Redesigning an antibody Fv against an acyl carrier protein

The target was an acyl carrier protein from Nonomuraea, possibly one domain of a longer chain. The site spanned helices and adjoining loops, with a mixture of hydrophobic, polar and charged side chains.

Target sequence: MDELTTAVRAAWEQSLNVSVGDDADFFRLGGDSMKAITICAKVEESCQVRPRLRVLFDNPRFDAYVNAVSEIVREKRP

Starting Fv: VH: EVKLEESGGGLVQPGGSMKLSCAASGFMFQLLAYDWVRQSPEKGLEWVAEIEDKANNYAIHYAESVKGRFTVSRDDSKSSVYLQMNSLRAEDTGIYYCSGLAMFYWGQGTLVTVSA VL: QVVLTQSPGIMSASPGEKVTITCSASSSVKHVYWFQQKPGTSPKLWIYSTDILASGVPARFRGSGSGTSYSLTISRMEAEDAATYYCQQSVDGRATFGGGTKLEIK

Predicted complex (target, then binder):
């Protein structure tokens, strides 16, 4: 399991207060605008990039969100 | 929850200037990006500009139709977003909305009329 | 920039009819959002991420599509569904809207 997936899962689990599987859906798990903001802040803390909120809303399935964040992190590489 | 209220619209002559304000209430203002969207009978909804939060360096984007004439800004200490409009044209006439959180929240709009 | 073309521009439907509104993108996009607007009110987010209903939106609404072709469907038209619907996409903070579809009740 790569470090990015681990960090993003922790961000979701801490913000949503539930276990998060690969096929979990942010909205089905009770996600809302506040939790989305929190997740983005935790991702920034772990990954040094802060995804736009729309990235989460456009990729609400956990595995899809990890892939979207991975693309953003790759674009940031020095 | 975020609530948005636009103000500053009115009647202005072509070539004139006007500044719109958007007051937000809610504890997450500084963490959000904000958009200006306008509406006219001829064009429907038209995105105008976006300003990002501090974590994204307050990055700004404009629609081509307003670039060079409009300036968006924000003041996080006042929970406010602004749109300075210069060199106004008749086609800028419309209702101007402030919108936030990936357009989940919209204000009531303020009417701008550009007429000789 | 991505141009969104909605069809039809205006239509009428009787109560109980199936309604389909389309949104075509000039180039491939990842998702389309839909907004409902009634006269004298601000737009409301209706469907986001192509197929997710916003809070309070009746289950008779459905969004679908991918690439350049997207649609909003009402399985059974109701009088309260009469409104103008706009599709929207956004990439890197730059949004564009479709021209709108005015849906009227017969």
């Amino acid at each position: 399991m790569d470090e990015l997936t681990t960090a993003v899962r922790a961000a979701w689990e801490q913000s949503l207060n539930v276990s998060v599987g690969d096929d979990a859906d942010f909205f089905r798990l009770g996600g809302d605008s506040m939790k989305a903001i929190t997740i983005c802040a935790k991702v920034e803390e772990s990954c040094q990039v802060r995804p736009r909120l729309r990235v989460l809303f456009d990729n609400p399935r956990f595995d899809a969100y990890v892939n979207a964040v991975s693309e953003i992190v790759r674009e940031k590489r020095p | 929850e975020v609530k948005l209220e636009e103000s500053g619209g009115g009647l202005v002559q072509p070539g004139g200037s006007m500044k719109l304000s958007c007051a937000a209430s809610g504890f997450m203002f500084q963490l959000l990006a904000y958009d200006w969207v306008r509406q006219s009978p001829e064009k429907g909804l038209e995105w105008v500009a976006e300003i990002e939060d501090k974590a994204n360096n307050y990055a700004i984007h404009y629609a081509e139709s307003v670039k060079g004439r409009f300036t968006v800004s924000r003041d996080d200490s006042k929970s406010s977003v602004y749109l300075q409009m210069n060199s106004l044209r008749a086609e800028d006439t419309g209702i101007y909305y402030c919108s936030g959180l990936a357009m989940f929240y919209w204000g009531q709009g303020t009417l701008v009329t550009v007429s000789a | 920039q991505v141009v969104l073309t909605q069809s039809p521009g205006i239509m009428s439907a009787s109560p109980g009819e199936k309604v389909t509104i389309t949104c075509s993108a000039s180039s491939s996009v990842k998702h389309v959002y839909w907004f409902q607007q009634k006269p004298g009110t601000s737009p409301k987010l209706w469907i986001y991420s192509t197929d997710i209903l916003a809070s309070g939106v009746p289950a008779r609404f459905r969004g679908s599509g991918s690439g350049t072709s997207y649609s909003l469907t009402i399985s059974r038209m109701e009088a309260e569904d009469a409104a103008t619907y706009y599709c929207q996409q956004s990439v890197d903070g730059r949004a564009t809207f479709g021209g709108g579809t005015k849906l009227e009740i017969k």

All structures and binding effects here were predicted by a model, and experiments might show otherwise. Numbering is sequential along each chain. Antibody residues are always marked heavy or light, and unmarked residues belong to the target. Each candidate was made from the template, meaning the best design so far, and compared with it.

The first candidate was heavy L101S + light Y33S. Heavy L101, in CDR-H3, lay against target S33, I37 and L53, while light Y33, in CDR-L1, touched R54 and hydrogen-bonded to D58. The candidate was predicted to bind worse and was dropped. It could not be placed reliably on the target, so it is only a guess that the small serines left gaps.

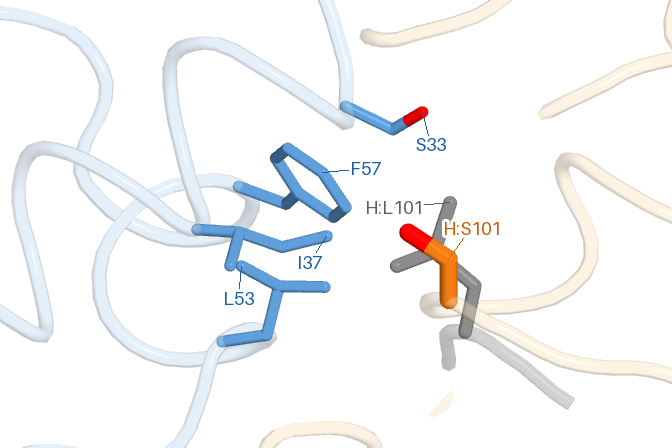
Heavy L101S, with the old side chain in gray, the new one in orange, and target S33, I37, L53 and F57 in blue. Throughout, dashed lines are the polar contacts of just the one model drawn; the description keeps to bonds found in a majority of the models.

Next came heavy N56H + heavy A102V. The CDR-H2 asparagine only grazed target R50, and the CDR-H3 alanine touched F57. Predicted affinity increased, and this became the template. The histidine lay against R50 and R52 and hydrogen-bonded to the R50 backbone, while the valine reached L53, R54 and F57. Either larger side chain could have improved the fit, although heavy F104 lost its contact with F57.

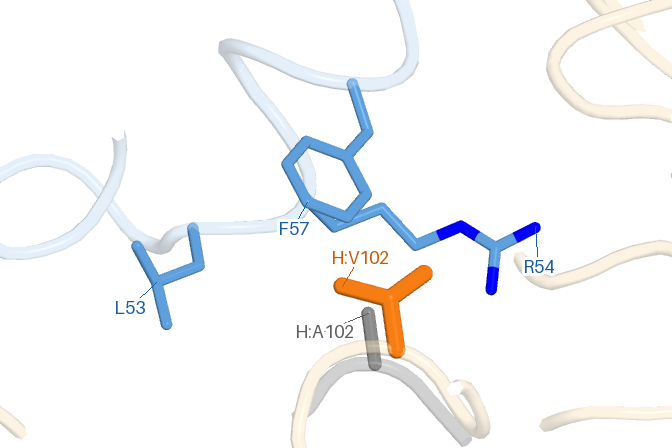
Heavy A102V with target L53, R54 and F57.

Heavy L31E + heavy L101F replaced a CDR-H1 leucine touching target I37 and R50 and the CDR-H3 leucine touching S33 and L53. The pair was expected to enhance affinity and was carried forward. The glutamate kept I37 and formed a salt bridge with R50, and the phenylalanine added F57 to the leucine's contacts. Charge pairing and aromatic packing were both plausible contributors.

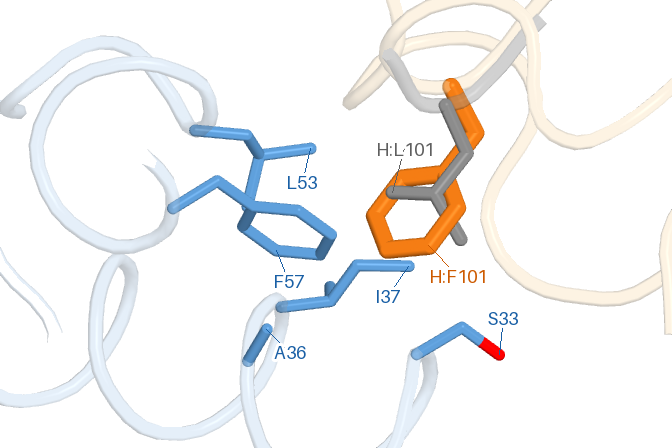
Heavy L101F with target S33, A36, I37, L53 and F57.

Heavy E52Q + heavy F101L changed a CDR-H2 glutamate salt-bridged to target R52, along with the ring lying against S33, L53 and F57. Predicted affinity decreased, so the template stood. The glutamine still touched R52 but had no charge to pair with it, and the leucine traded F57 for I37. Either loss could have been responsible.

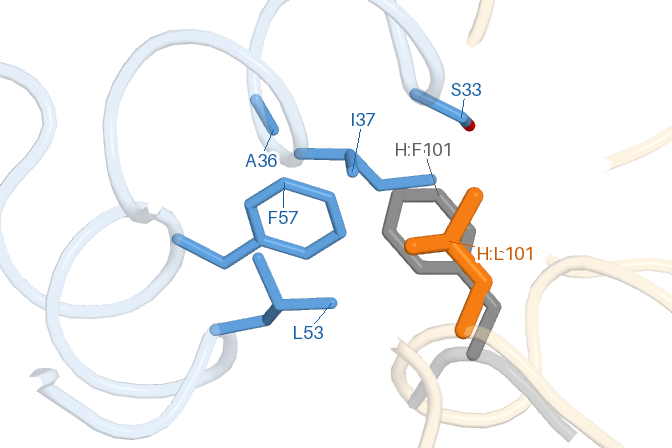
Heavy F101L with target S33, A36, I37, L53 and F57.

In heavy E31Q + light Y33H, the outgoing glutamate had touched target I37 and paired with R50, and the tyrosine had touched R54 and hydrogen-bonded to D58. These mutations were expected to hurt and were not kept. The glutamine offered R50 a hydrogen bond in place of the salt bridge, and the shorter histidine hardly reached D58. Light S49 and light Q88 also lost hydrogen bonds, and new heavy-chain contacts apparently did not compensate.

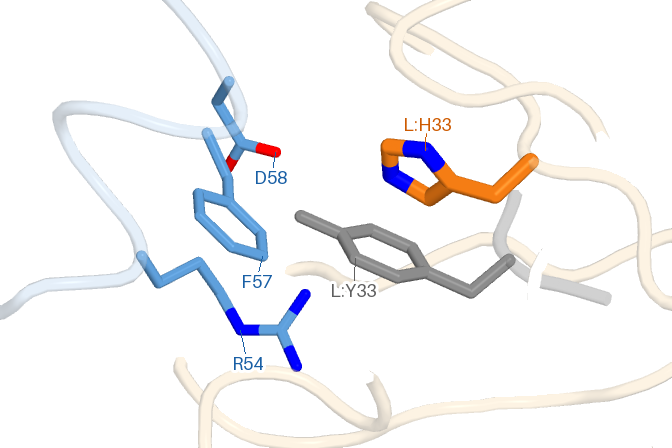
Light Y33H beside target R54, F57 and D58.

Heavy A55G + heavy F101L altered a CDR-H2 alanine resting on target R50 and, again, the ring against S33, L53 and F57. This candidate was predicted to bind worse and was set aside. The glycine scarcely met R50, and the leukine-sized replacement at heavy position 101 again missed F57. Lost packing probably outweighed the new bonds that heavy E31 and heavy D53 made to R50.

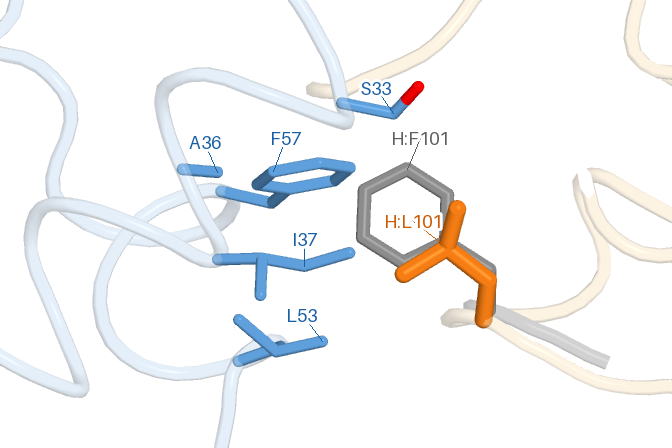
Heavy F101L among target S33, A36, I37, L53 and F57.

Light I52Y + light S90H changed a CDR-L2 isoleucine touching target F27 and P60 and a CDR-L3 serine touching R54. The candidate was predicted to bind better and became the template. The tyrosine lay against D25 and P60, and the histidine added a hydrogen bond to R54. Some contacts elsewhere were lost, but heavy Y105 now met S33, light L45 met F57 and light Y48 met P60, so the gain may partly have reflected a resettling of the interface.

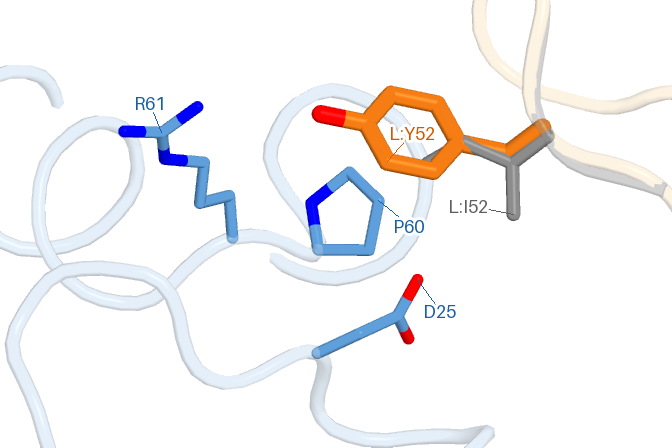
Light I52Y near target D25, P60 and R61, with the old binder overlaid on the new pose.

Heavy Y105W + light H90N replaced a CDR-H3 tyrosine hydrogen-bonded to target S33 and the histidine hydrogen-bonded to R54. The pair was expected to reduce affinity and was dropped. The asparagine preserved the bond to R54, whereas the tryptophan found no lasting contact. That made the loss at S33 the likelier cause, though packing also thinned elsewhere.

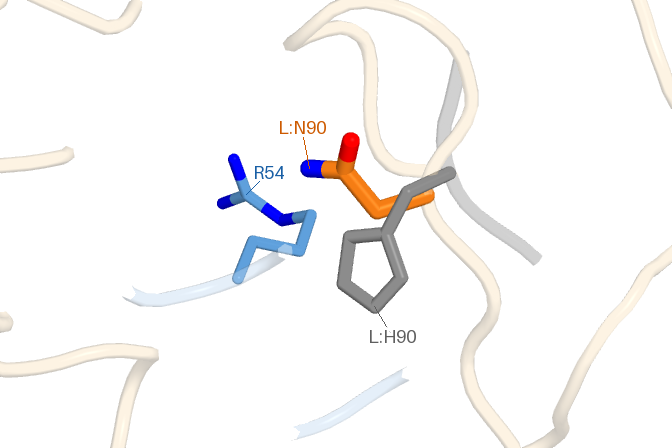
Light H90N beside target R54.

Heavy F101Y + light Y52P followed. In this template the phenylalanine touched target D32, S33, A36, L53 and F57, and the light-chain tyrosine touched D25 and P60. Predicted affinity decreased, and neither mutation was kept. Heavy Y101 retained most of the packing and hydrogen-bonded to the backbone of D32 and S33, but the proline only brushed P60. The cost may have come from the lost light-chain contacts or from burying a hydroxyl.

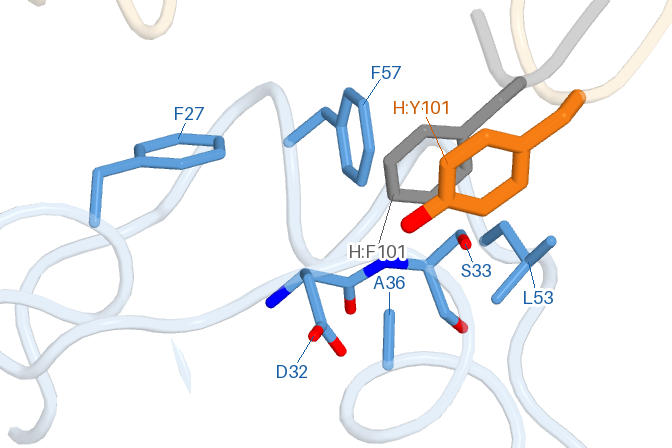
Heavy F101Y with target F27, D32, S33, A36, L53 and F57.

Light Y33L + light Y48T exchanged two tyrosines. Light Y33 touched target F57 and hydrogen-bonded to the side chain and backbone of D58, while light Y48, in the framework, lay against F27, F57 and P60. The candidate was predicted to bind far worse, and the template stayed. The leucine made no stable contact and the threonine kept only F27, which suggested that this patch depended on the reach of the rings and on the bonds to D58.

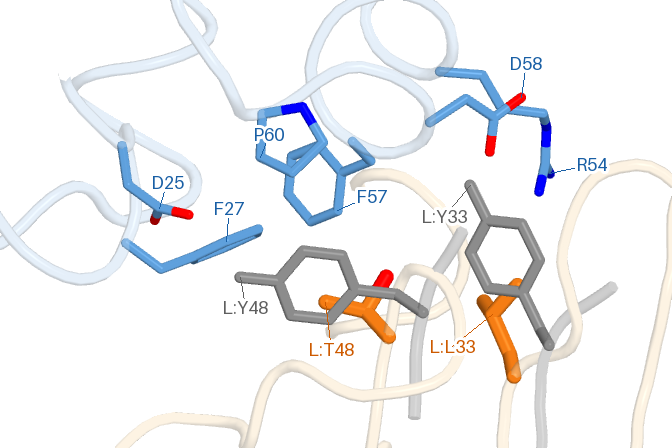
Light Y33L + light Y48T with target D25, F27, R54, F57, D58 and P60.

Heavy H56Y + light Y33H changed the histidine that met target R52 and the R50 backbone, and the tyrosine that held F57 and D58. Predicted affinity decreased sharply, and the pair was discarded. Heavy Y56 hydrogen-bonded to the backbone of R50, P51 and R52, while light H33 kept a bond to the D58 side chain but lost its backbone and F57. The light-chain losses seemed the likelier cause, though a penalty for the bulkier heavy-chain ring could not be excluded.

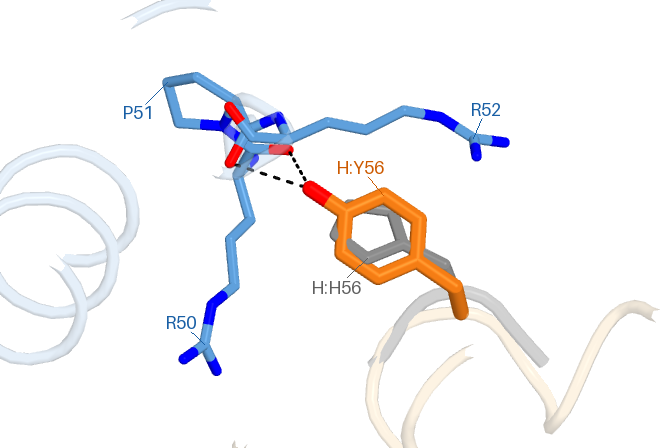
Heavy H56Y beside target R50, P51 and R52.

Heavy F101L + heavy Y105L replaced the ring spanning target D32, S33, A36, L53 and F57 and the tyrosine bonded to S33. This was expected to hurt and was not carried forward. Heavy L101 touched only S33 and I37, and heavy L105 made no persistent contact. The leucines were presumably too short to stand in for the rings.

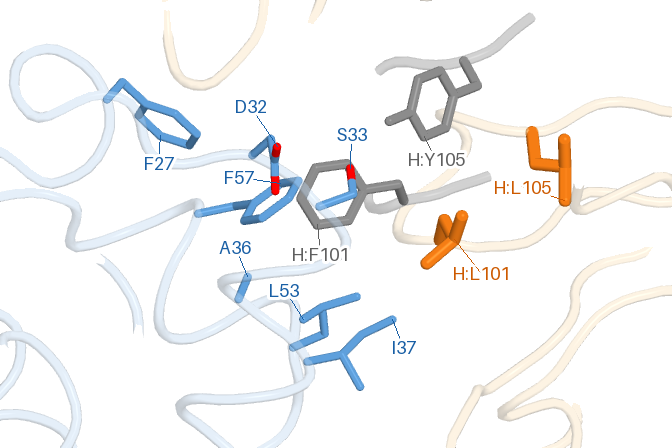
Heavy F101L + heavy Y105L with target F27, D32, S33, A36, I37, L53 and F57.

Heavy E31Q + light Y52S altered the glutamate that touched target I37 and paired with R50, and the tyrosine against D25 and P60. The candidate was predicted to bind worse, leaving the template unchanged. The glutamine retained only I37, and the serine was almost out of reach of D25 and P60. The missing charge, the missing ring or both probably explained it.

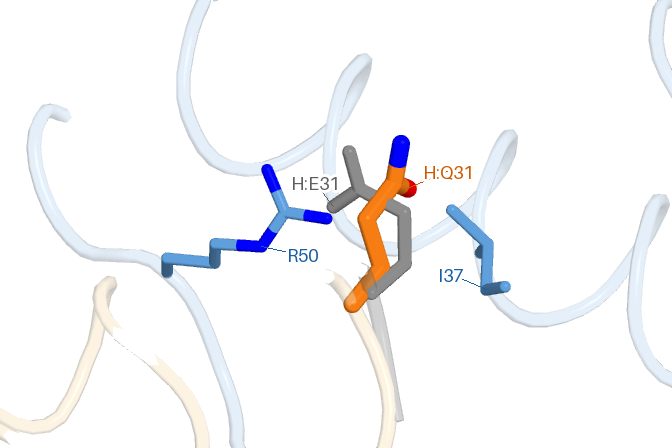
Heavy E31Q with target I37 and R50.

Light S49N + light Y52R both lay in CDR-L2, where the serine had hydrogen-bonded to the target D58 backbone and the tyrosine had touched D25 and P60. They were expected to reduce affinity greatly and were dropped. The arginine kept P60 and formed a salt bridge with D25, and the asparagine touched D58 and P60. However, neither light N49 nor light Y33 bonded to the D58 backbone. Light H31 picked up such a bond, but this and the salt bridge apparently could not offset the disturbed fit.

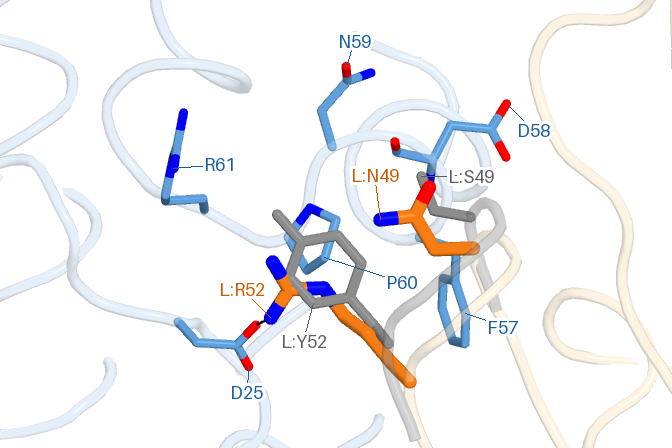
Light S49N + light Y52R with target D25, F57, D58, N59, P60 and R61.

Heavy E52Q + light Y33S changed the glutamate paired with target R52 and the tyrosine holding F57 and D58. Predicted affinity decreased steeply, and the template stood. The glutamine touched R52 without a salt bridge, the serine made no lasting contact, and light L45 and light Y48 lost F57 and P60, respectively. Weakening separate parts of the interface at once may have explained the size of the drop.

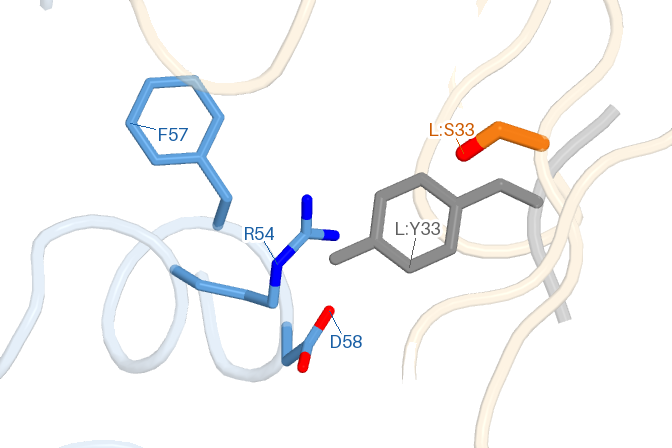
Light Y33S beside target R54, F57 and D58.

Light R94I + light A95Y replaced CDR-L3 residues that had no consistent contact with the target. The pair was expected to help and gave a new template. The isoleucine remained out of contact, but the tyrosine hydrogen-bonded to R54, and heavy H56 regained its packing against R50. The new bond was the simplest explanation, although removing a positive charge from a binder facing an arginine-rich site might also have mattered.

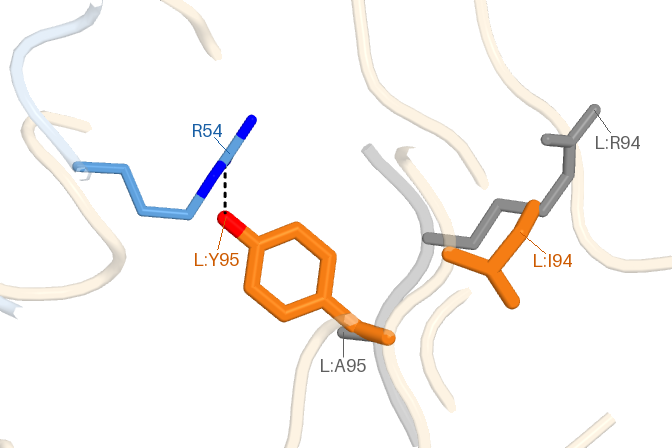
Light R94I + light A95Y with target R54.

Heavy H56F + heavy F101I changed the histidine lying against target R50 and R52 and bonded to the R50 backbone, and the ring touching D32, S33, A36, L53 and F57. The candidate was predicted to bind much worse and was set aside. Heavy F56 kept the packing but could not make the hydrogen bond, and heavy I101 reached only S33 and L53. Both losses, with looser packing nearby, probably contributed.

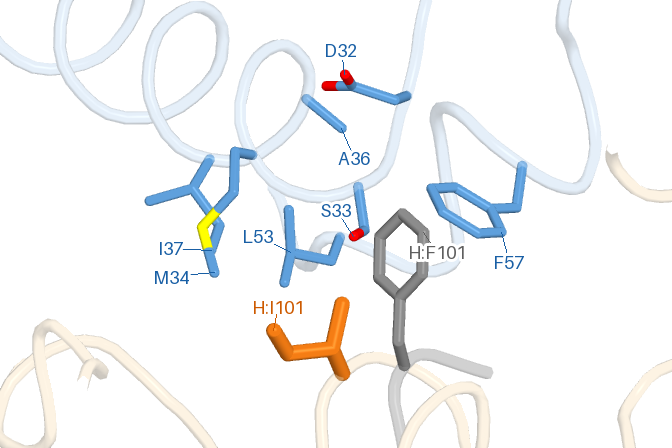
Heavy F101I with target D32, S33, M34, A36, I37, L53 and F57.

Heavy Y34M + heavy F104S altered a CDR-H1 tyrosine with no stable target contact and a CDR-H3 phenylalanine that only grazed F57. Predicted affinity was essentially unchanged, and the template was retained. The new residues were just as uninvolved, which suggested that neither position contributed much directly.

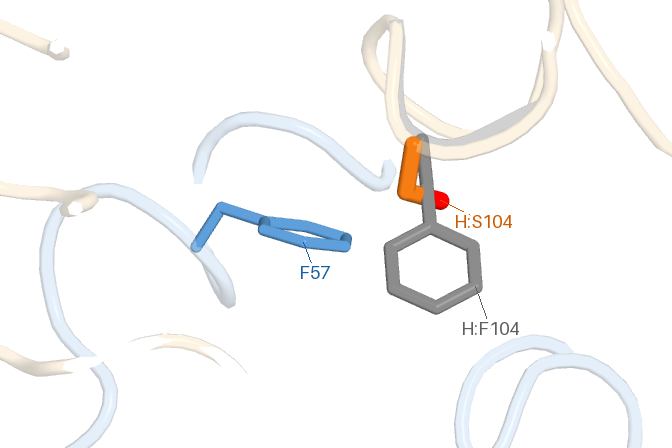
Heavy F104S beside target F57.

The best design overall therefore carried heavy L31E + heavy N56H + heavy L101F + heavy A102V + light I52Y + light S90H + light R94I + light A95Y. It was predicted to bind far better than the starting Fv, and its interface was modelled with confidence.

Final Fv: VH: EVKLEESGGGLVQPGGSMKLSCAASGFMFQELAYDWVRQSPEKGLEWVAEIEDKAHNYAIHYAESVKGRFTVSRDDSKSSVYLQMNSLRAEDTGIYYCSGFVMFYWGQGTLVTVSA VL: QVVLTQSPGIMSASPGEKVTITCSASSSVKHVYWFQQKPGTSPKLWIYSTDYLASGVPARFRGSGSGTSYSLTISRMEAEDAATYYCQQHVDGIYTFGGGTKLEIK

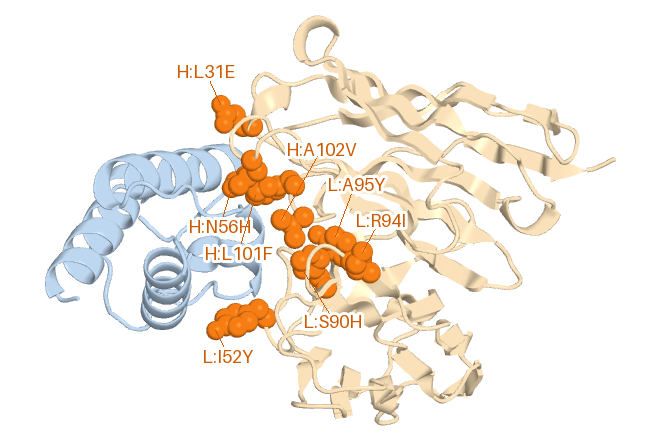
The whole final complex, with the target in pale blue, the binder in pale orange and side chains that differ from the start as orange spheres.

Mutations always came in pairs, so preferences at single positions remained inferences. On the hydrophobic surface around target L53 and F57, the predictions favored an aromatic ring, heavy F101, with the compact heavy V102 beside it and heavy Y105 bonded to S33. Around F57, D58 and P60 they favored tyrosines at light positions 33, 48 and 52, with the small light S49 reaching the D58 backbone. For the target's arginines they favored acidic or hydrogen-bonding partners: heavy E31 and heavy H56 at R50, heavy E52 at R52, and light H90 and light Y95 at R54.

The predictions went against candidates that neutralized those glutamates, shrank the contacting tyrosines or put an aliphatic side chain at heavy position 101. They also went against added hydrogen bonds or salt bridges when these came with lost contacts around F57, D58 and P60.